The target was the putative septation protein SpoVG from Bacillota, and the binder was a nanobody. The site combined the edge of the target's N-terminal strand with the face of its C-terminal helix. All structures and binding effects described here came from computational prediction, not from measurement.

Target sequence: MNITDVRIRKVETDNRMKAIASITLDDCFVIHDLRVIQGDEHLFVAMPSRKTSTGEFKDIAHPINHDTRKELEQFVIKAYEEAE

Starting nanobody: EVQLVESGGGLVQPGGSLTLSCAASGFTISNAFMAWYRQAPGKKRELVAGIWSETRILYMDSVKGRFTISRDNAKNSVYLQMNSLRAEDTAVYYCATLLRITPPKKGYATLRLLWGQGTLVTVSS

The predicted pose of the binder on its target:
């Protein structure tokens, strides 16, 4: 399963969220609402999530292995860097 | 036209080494994300190594310490040095780039993964 497209939109907010992203998998499946977040030392990517009945947030889509997580994060951050 | 042309594949013994080369044309690699992917028989294509800059390099855990990605901006080329090869490294290796495909628009970008035709590496006794 390969990330074949990344779309980014920068956002102007007062918080640490810098952009919203979408990724396309194998040219046939899209995941929306990934977020580029400014951490203390570096940017990172938060997966789309929903609030549960207990008030906690759970990701509704996420990588399940380390190599896939690294690839996804780097691709989304690269797209963020390419945006004006 | 953007093209990526891989070379250097072949048959090698376990424990051996190979260097793969990728010549890029139609864009300048100096600020691009460049990568090597591989597809083993019966498996999905997977990222092996990627390079964003001299200080920002990614390796798949299974190749870390054995493979080295590098680039030569003057030759517009990227390389994969593969050492200590194992039978499990047998695959078609693809050079790839993540390239902006949309005109500049403030605050927006769309990037697409592009790759070449691949070069076969066989690790066998």
């Amino acid at each position: 399963m390969n990330i074949t497209d990344v779309r980014i939109r920068k956002v102007e907010t007062d918080n640490r969220m810098k952009a919203i992203a979408s990724i396309t998998l194998d040219d046939c499946f899209v995941i929306h609402d990934l977020r580029v977040i400014q951490g203390d030392e570096h940017l990172f990517v938060a997966m789309p999530s929903r609030k549960t009945s207990t008030g906690e947030f759970k990701d509704i889509a996420h990588p399940i292995n380390h190599d896939t997580r690294k690839e996804l994060e780097q691709f989304v951050i690269k797209a963020y860097e390419e945006a004006e | 036209e953007v093209q990526l042309v891989e070379s250097g594949g072949g048959l090698v013994q376990p424990g051996g080494s190979l260097t793969l080369s990728c010549a890029a044309s139609g864009f300048t690699i100096s600020n691009a994300f460049m990568a090597w992917y591989r597809q083993a028989p019966g498996k999905k294509r997977e990222l092996v190594a990627g390079i964003w800059s001299e200080t920002r390099i990614l390796y798949m855990d299974s190749v870390k310490g054995r493979f080295t990605i590098s680039r030569d901006n003057a030759k517009n080329s990227v390389y994969l040095q593969m050492n200590s090869l194992r039978a499990e490294d047998t695959a078609v290796y693809y050079c790839a780039t993540l390239l902006r495909i949309t005109p500049p628009k403030k605050g927006y970008a769309t990037l697409r993964l592009l790759w070449g035709q691949g070069t076969l590496v066989t690790v066998s006794s």

Residues are numbered sequentially along each chain, not by an antibody scheme, and every edit was in the nanobody. In the starting model, CDR3 residues 107, 109, 111 and 113 paired backbone to backbone with target Lys10, Ile8, Val6 and Thr4, while CDR1, CDR2 and part of the framework met the helix. Each candidate was built on the best design so far, the incumbent, and compared with it.

## Candidate 1

Tyr108 to Met with Leu113 to Asn was predicted to be harmless, and the starting design remained the incumbent. Met108 only grazed target Arg9, where the tyrosine had rested. Asn113 kept the leucine's contacts with target Thr4 and Phe75 and added a hydrogen bond to the Ile3 backbone, while binder Trp115 reached Thr4. Gains and losses may have cancelled.

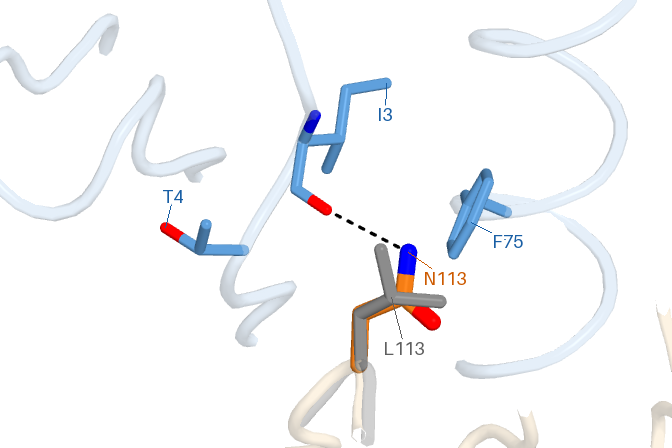
Leu113 to Asn, with the old side chain gray, the new one orange, and target Ile3, Thr4 and Phe75 blue. Each close-up shows one of several predicted models, with close polar atoms joined by dashes; the text counts only contacts that most of the models share.

## Candidate 2

With Tyr108 to Arg and Ala109 to Gly, the modelled interaction got weaker, and neither edit was kept. Arg108 still lay against target Arg9, but now set like charges together. Gly109 held its backbone bond to target Ile8 but lacked the methyl that had touched Glu82 and Ala83. Either change could explain the loss, and binder Asp61 also gave up its hydrogen bond to target His66.

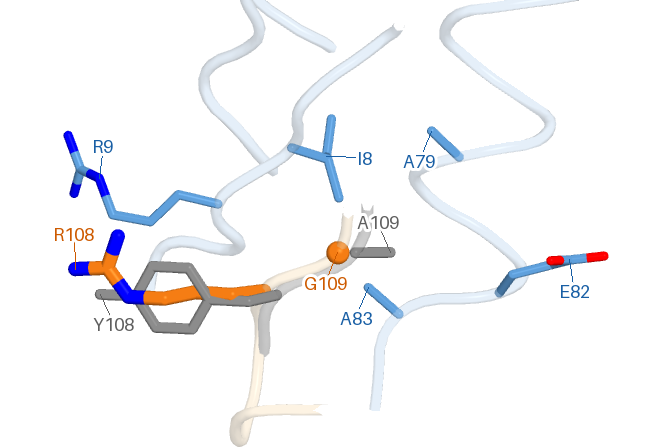
Ala109 to Gly and Tyr108 to Arg, with target Ile8, Arg9, Glu82 and Ala83.

## Candidate 3

Trp52 to Asn and Gly107 to His were predicted to be tolerated, leaving the incumbent in place. The tryptophan had covered target Gln74 and Lys78; the asparagine reached only Lys78, though with a hydrogen bond. His107 kept the backbone pairing with target Lys10, leaned against that residue and added a backbone bond to Ala83, all without net benefit.

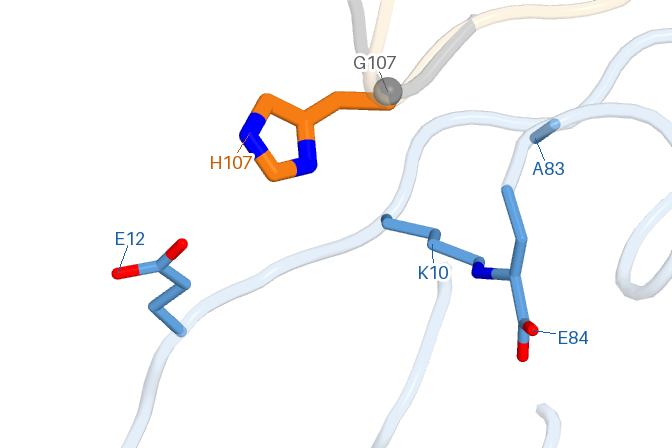
Gly107 to His, with target Lys10, Glu12, Ala83 and Glu84.

## Candidate 4

With Phe33 to Val and Trp52 to Phe, the modelled interaction got stronger, and this became the incumbent. The two positions traded partners on the target: residue 33 went from Phe75 to Lys78, and residue 52 from Lys78 to Phe75 while keeping Gln74. The smaller pair probably fitted the helix better, though neither edit could be credited alone.

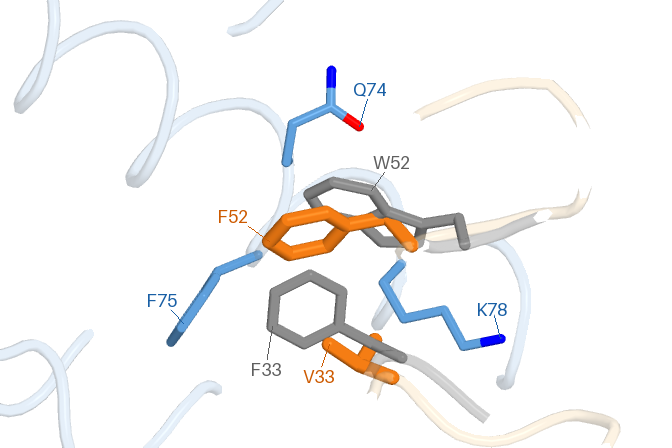
Trp52 to Phe and Phe33 to Val, with target Gln74, Phe75 and Lys78.

## Candidate 5

Leu58 to Glu with Thr102 to Gly was predicted to be helpful, and both edits were carried forward. Leu58 had lain against target Lys70 and Glu71, whereas Glu58 settled on Gln74 and hydrogen-bonded to it, plausibly a better match for this polar stretch. Binder Arg100 also came to rest on target Glu82. Residue 102 made no lasting contact in either form, although an indirect effect on the loop remained possible.

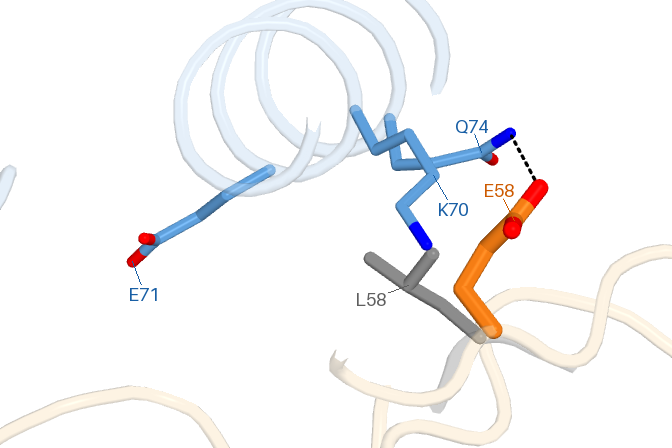
Leu58 to Glu, with target Lys70, Glu71 and Gln74.

## Candidate 6

Gly107 to Arg and Arg112 to Leu were predicted to be damaging and were dropped. Arg107 kept its backbone bond and gained a salt bridge to target Glu12. Leu112, however, could make neither the arginine's salt bridge to target Asp27 nor its hydrogen bond to the Thr4 backbone. That loss seemed to outweigh the new ion pair.

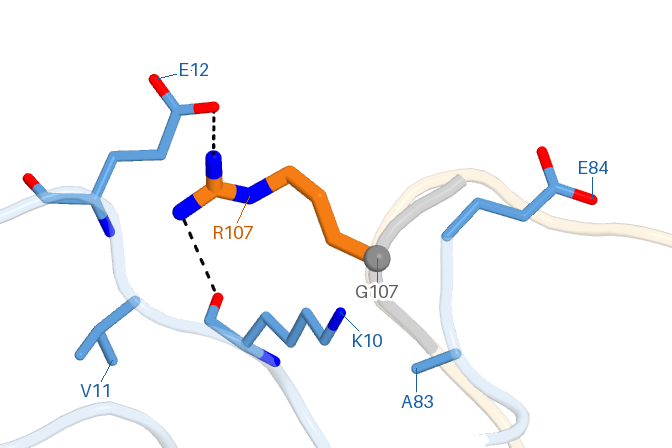
Gly107 to Arg, with target Lys10, Val11 and Glu12.

## Candidate 7

Leu111 to Phe with Arg112 to Asn made the modelled interaction weaker, so the incumbent stood. Phe111 still touched target Ala79 and Glu82 but no longer Lys78, and binder Arg100 and Ala109 lost their packing against Glu82, as if the ring crowded the site. Asn112 hydrogen-bonded to target Thr4 and Asp5, but the salt bridge to Asp27 was again missing.

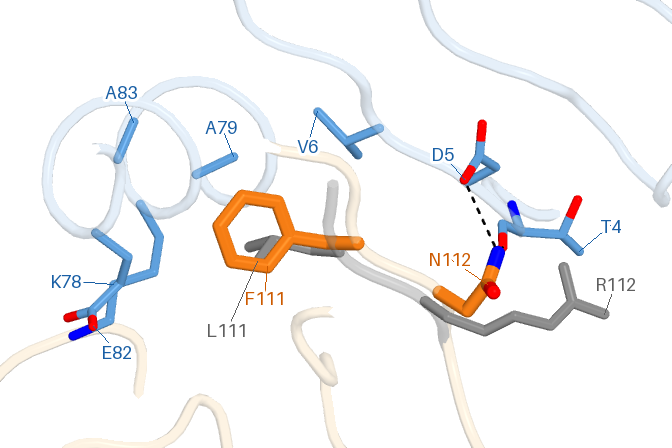
Leu111 to Phe and Arg112 to Asn, with target Thr4, Asp5, Lys78, Ala79 and Glu82.

## Candidate 8

Phe52 to Ile and Thr110 to Asn were predicted to be harmless but were not adopted. Ile52 kept target Gln74 and Phe75 and added Lys78, suggesting that a ring was not essential there. Asn110 lay against target Arg7 as the threonine had. Elsewhere, binder Arg56 and Leu113 lost their packing with target Gln74 and Phe75, respectively.

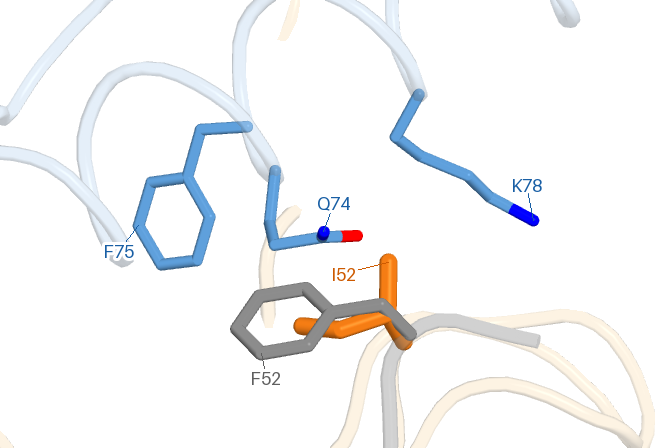
Phe52 to Ile, with target Gln74, Phe75 and Lys78.

## Candidate 9

Glu58 to Asn with Leu99 to Thr was predicted to be harmful and was set aside. Asn58 reproduced the glutamate's contacts with target Gln74, and residue 99 had no stable contact before or after. Apart from binder Arg100 losing its packing against target Glu82, the contacts explained little. The missing negative charge or an altered loop may have mattered.

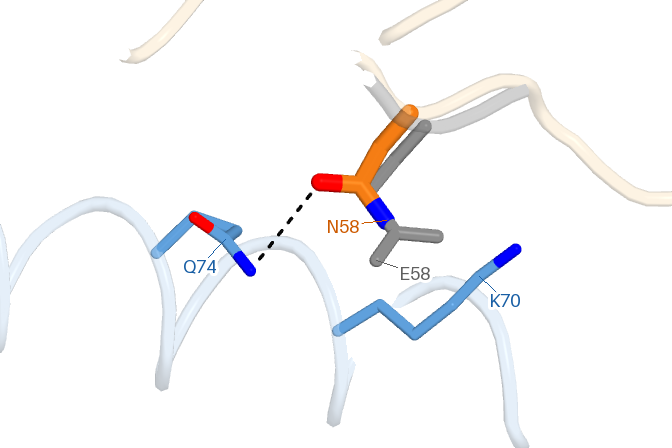
Glu58 to Asn, with target Lys70 and Gln74.

## Candidate 10

After Glu58 to Arg and Lys106 to His, the modelled interaction got weaker, and the incumbent stayed. Arg58 lost the hydrogen bond to target Gln74 and scarcely reached it, and its positive charge may have been unwelcome near target Lys70. His106 only brushed target Glu84, where the lysine had made no lasting contact.

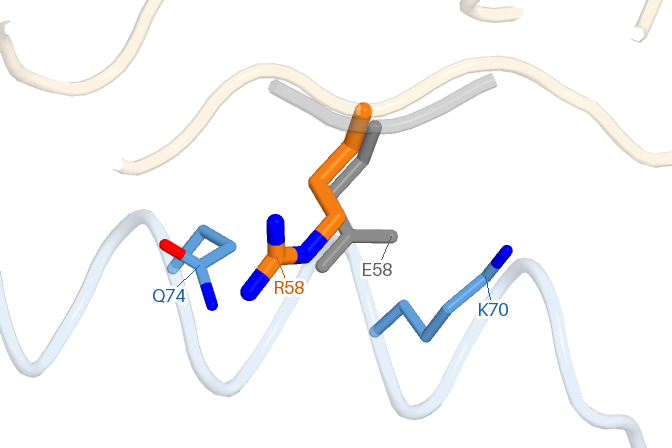
Glu58 to Arg, with target Lys70 and Gln74.

## Candidate 11

Lys106 to Arg and Ala109 to Met were predicted to be damaging and were not kept. Residue 106 remained unengaged. Met109 added packing against target Ile8 and Ala79, and binder Tyr108 gained contacts too, but binder Gly107 lost its backbone bond to target Lys10, and binder Thr110 and Arg100 lost packing. The longer side chain probably displaced the loop.

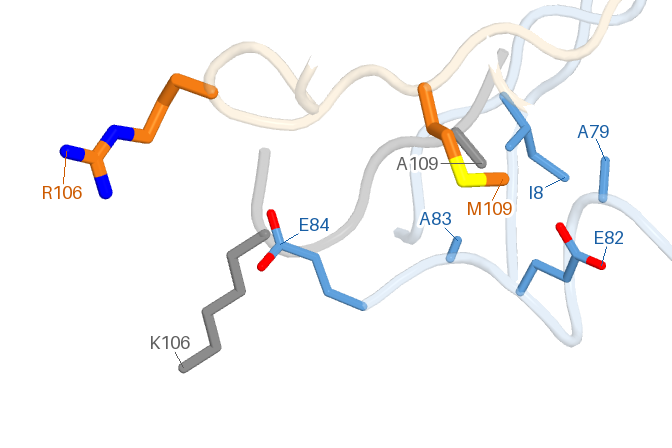
Ala109 to Met and Lys106 to Arg, with target Ile8, Ala79, Glu82, Ala83 and Glu84.

## Candidate 12

Thr110 to Tyr, on its own, was predicted to be tolerated, and the incumbent was unchanged. The threonine had simply rested on target Arg7, whereas the tyrosine lay across both Asp5 and Arg7 and hydrogen-bonded to each. Such polar contacts may have done little more than replace bonds to water.

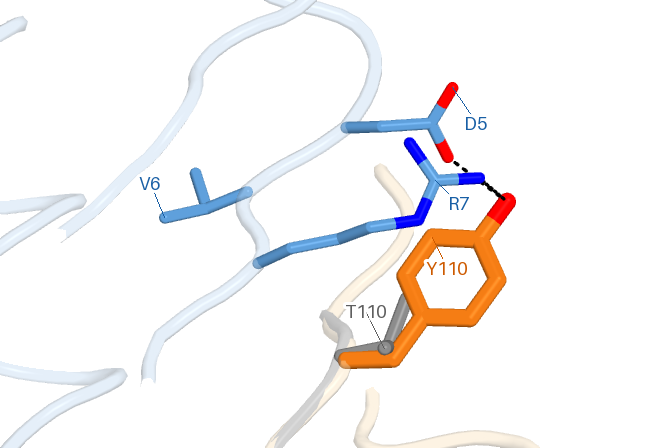
Thr110 to Tyr, with target Asp5, Val6 and Arg7.

## Candidate 13

Leu98 to Gly, on its own, was predicted to be advantageous and gave the new incumbent. The leucine had pressed against target Phe75, which the glycine hardly touched. Binder Val33 now reached Phe75, binder Leu113 met target Ile3, and binder Arg45 gained a hydrogen bond to target Asn2, although binder Leu111 left target Glu82. Removing bulk apparently let the neighbours settle closer.

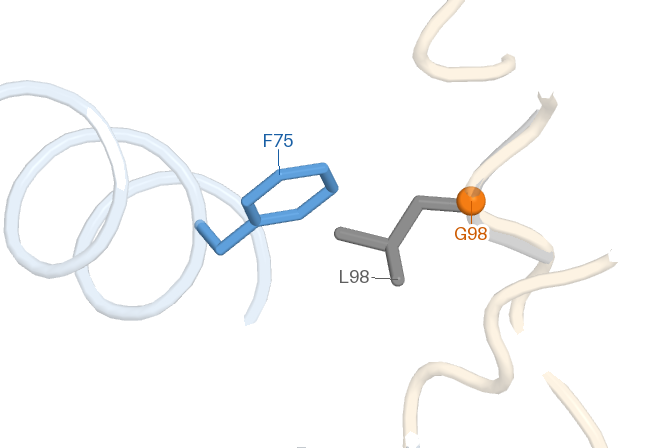
Leu98 to Gly, with target Phe75.

## Candidate 14

Leu111 to Lys made the modelled interaction much weaker and was rejected. The lysine kept the backbone bond to target Val6 and the contacts with Lys78 and Ala79, and even formed a salt bridge to Glu82. Binder Arg45 lost a hydrogen bond to target Asn2, and binder Ala109 came away from Glu82. The main cost was probably burying a charge where strand and helix met.

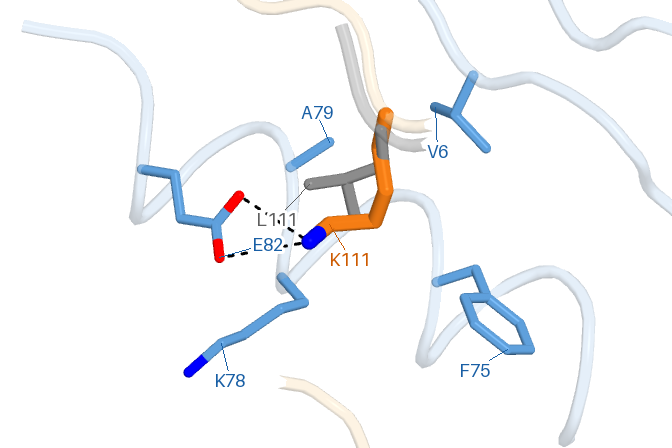
Leu111 to Lys, with target Val6, Lys78, Ala79 and Glu82.

## Candidate 15

Phe52 to Leu with Leu111 to Tyr was predicted to be severely harmful, and the incumbent stood. The nanobody could not be placed reliably on the target, so no new contacts could be read. Since isoleucine had been tolerated at 52 and the Phe111 candidate had fared worse, the ring at 111 was the likelier cause.

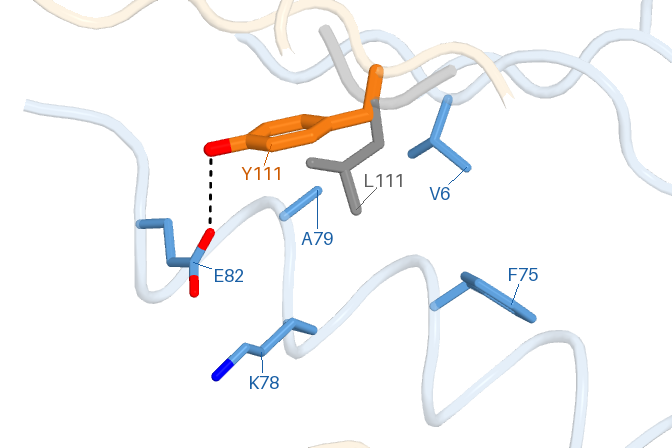
Leu111 to Tyr, with target Val6, Phe75, Lys78 and Ala79.

## Candidate 16

Phe52 to Glu and Ala109 to Trp were predicted to be highly damaging and were discarded. Again the complex had no trustworthy arrangement. A charge in place of the ring on target Phe75, or an indole in place of the methyl by target Glu82 and Ala83, could each have been responsible.

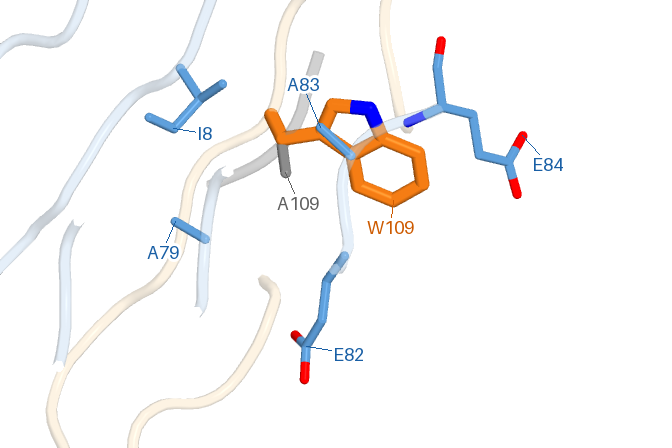
Ala109 to Trp, with target Ile8, Ala79, Glu82 and Ala83.

## Candidate 17

With Glu58 to Asp and Leu111 to Asp, the modelled interaction got far weaker, and neither edit was retained. Asp58 kept a hydrogen bond to target Gln74 and gained a salt bridge to Lys70. Asp111 held on to target Val6 and Ala79 but lost Lys78. As with lysine, a charge at 111 was the probable liability.

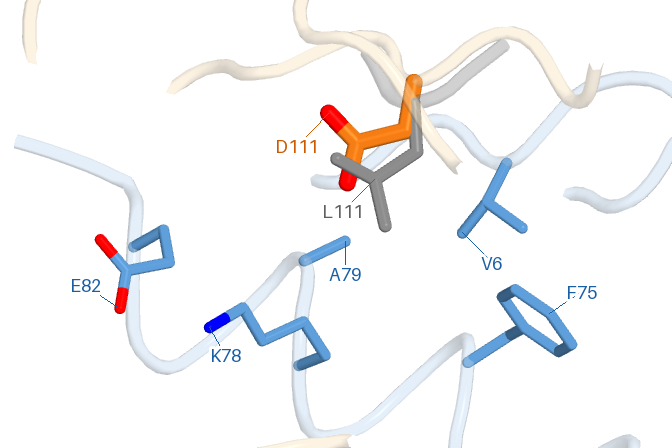
Leu111 to Asp, with target Val6, Lys78, Ala79 and Glu82.

## Candidate 18

Leu111 to Val was predicted to be harmless but did not displace the incumbent. The shorter side chain lost target Lys78 while keeping Ala79 and the backbone bond to Val6, and binder Arg112 gained a salt bridge to target Asp5. This suggested that aliphatic character mattered more here than the leucine's full reach.

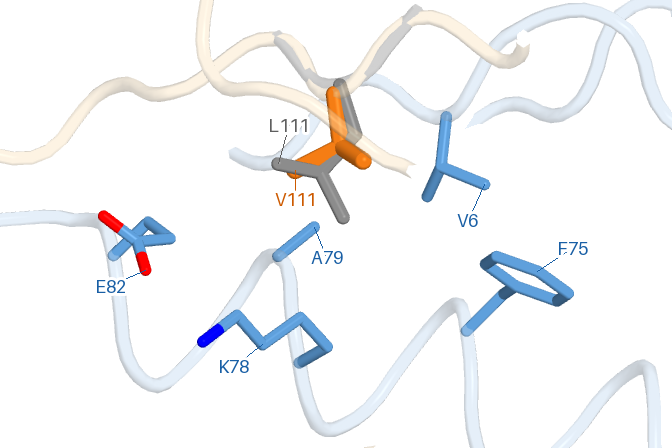
Leu111 to Val, with target Val6, Lys78 and Ala79.

## The final design

The best design was candidate 13, carrying Phe33 to Val, Trp52 to Phe, Leu58 to Glu, Leu98 to Gly and Thr102 to Gly. Its modelled interaction was far stronger than that of the starting nanobody, and its interface was predicted with confidence.

Final nanobody: EVQLVESGGGLVQPGGSLTLSCAASGFTISNAVMAWYRQAPGKKRELVAGIFSETRIEYMDSVKGRFTISRDNAKNSVYLQMNSLRAEDTAVYYCATGLRIGPPKKGYATLRLLWGQGTLVTVSS

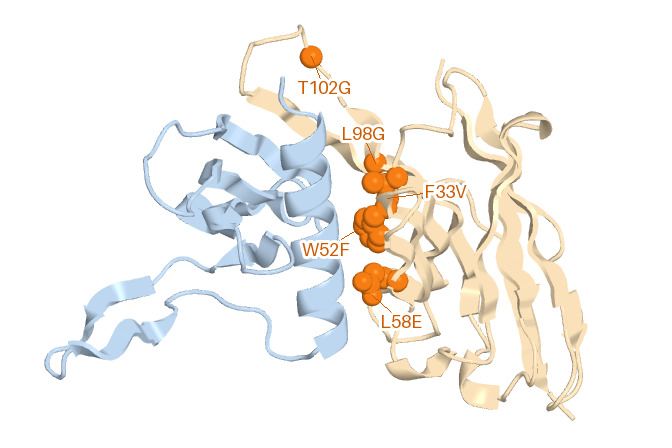
The final complex, with the target pale blue, the nanobody pale orange and the side chains that differ from the start as orange spheres.

## What the predictions favored

Along the target's strand, the predictions favored a CDR3 paired through the backbone at 107, 109, 111 and 113. They preferred alanine at 109, leucine or valine at 111, and arginine at 112 facing target Asp27, while 110 accepted varied side chains. Against the helix, they favored valine at 33 with phenylalanine or isoleucine at 52 around target Phe75, glycine at 98 to leave room, and glutamate at 58 beside target Gln74.

The clearest thing to avoid was a charge at 111. Paired edits also argued against rings at 111, anything larger or smaller than alanine at 109, and giving up Arg112 or Glu58. Extra contacts alone did not ensure stronger predicted binding; the predictions favored side chains whose size and polarity suited their place on the strand and helix.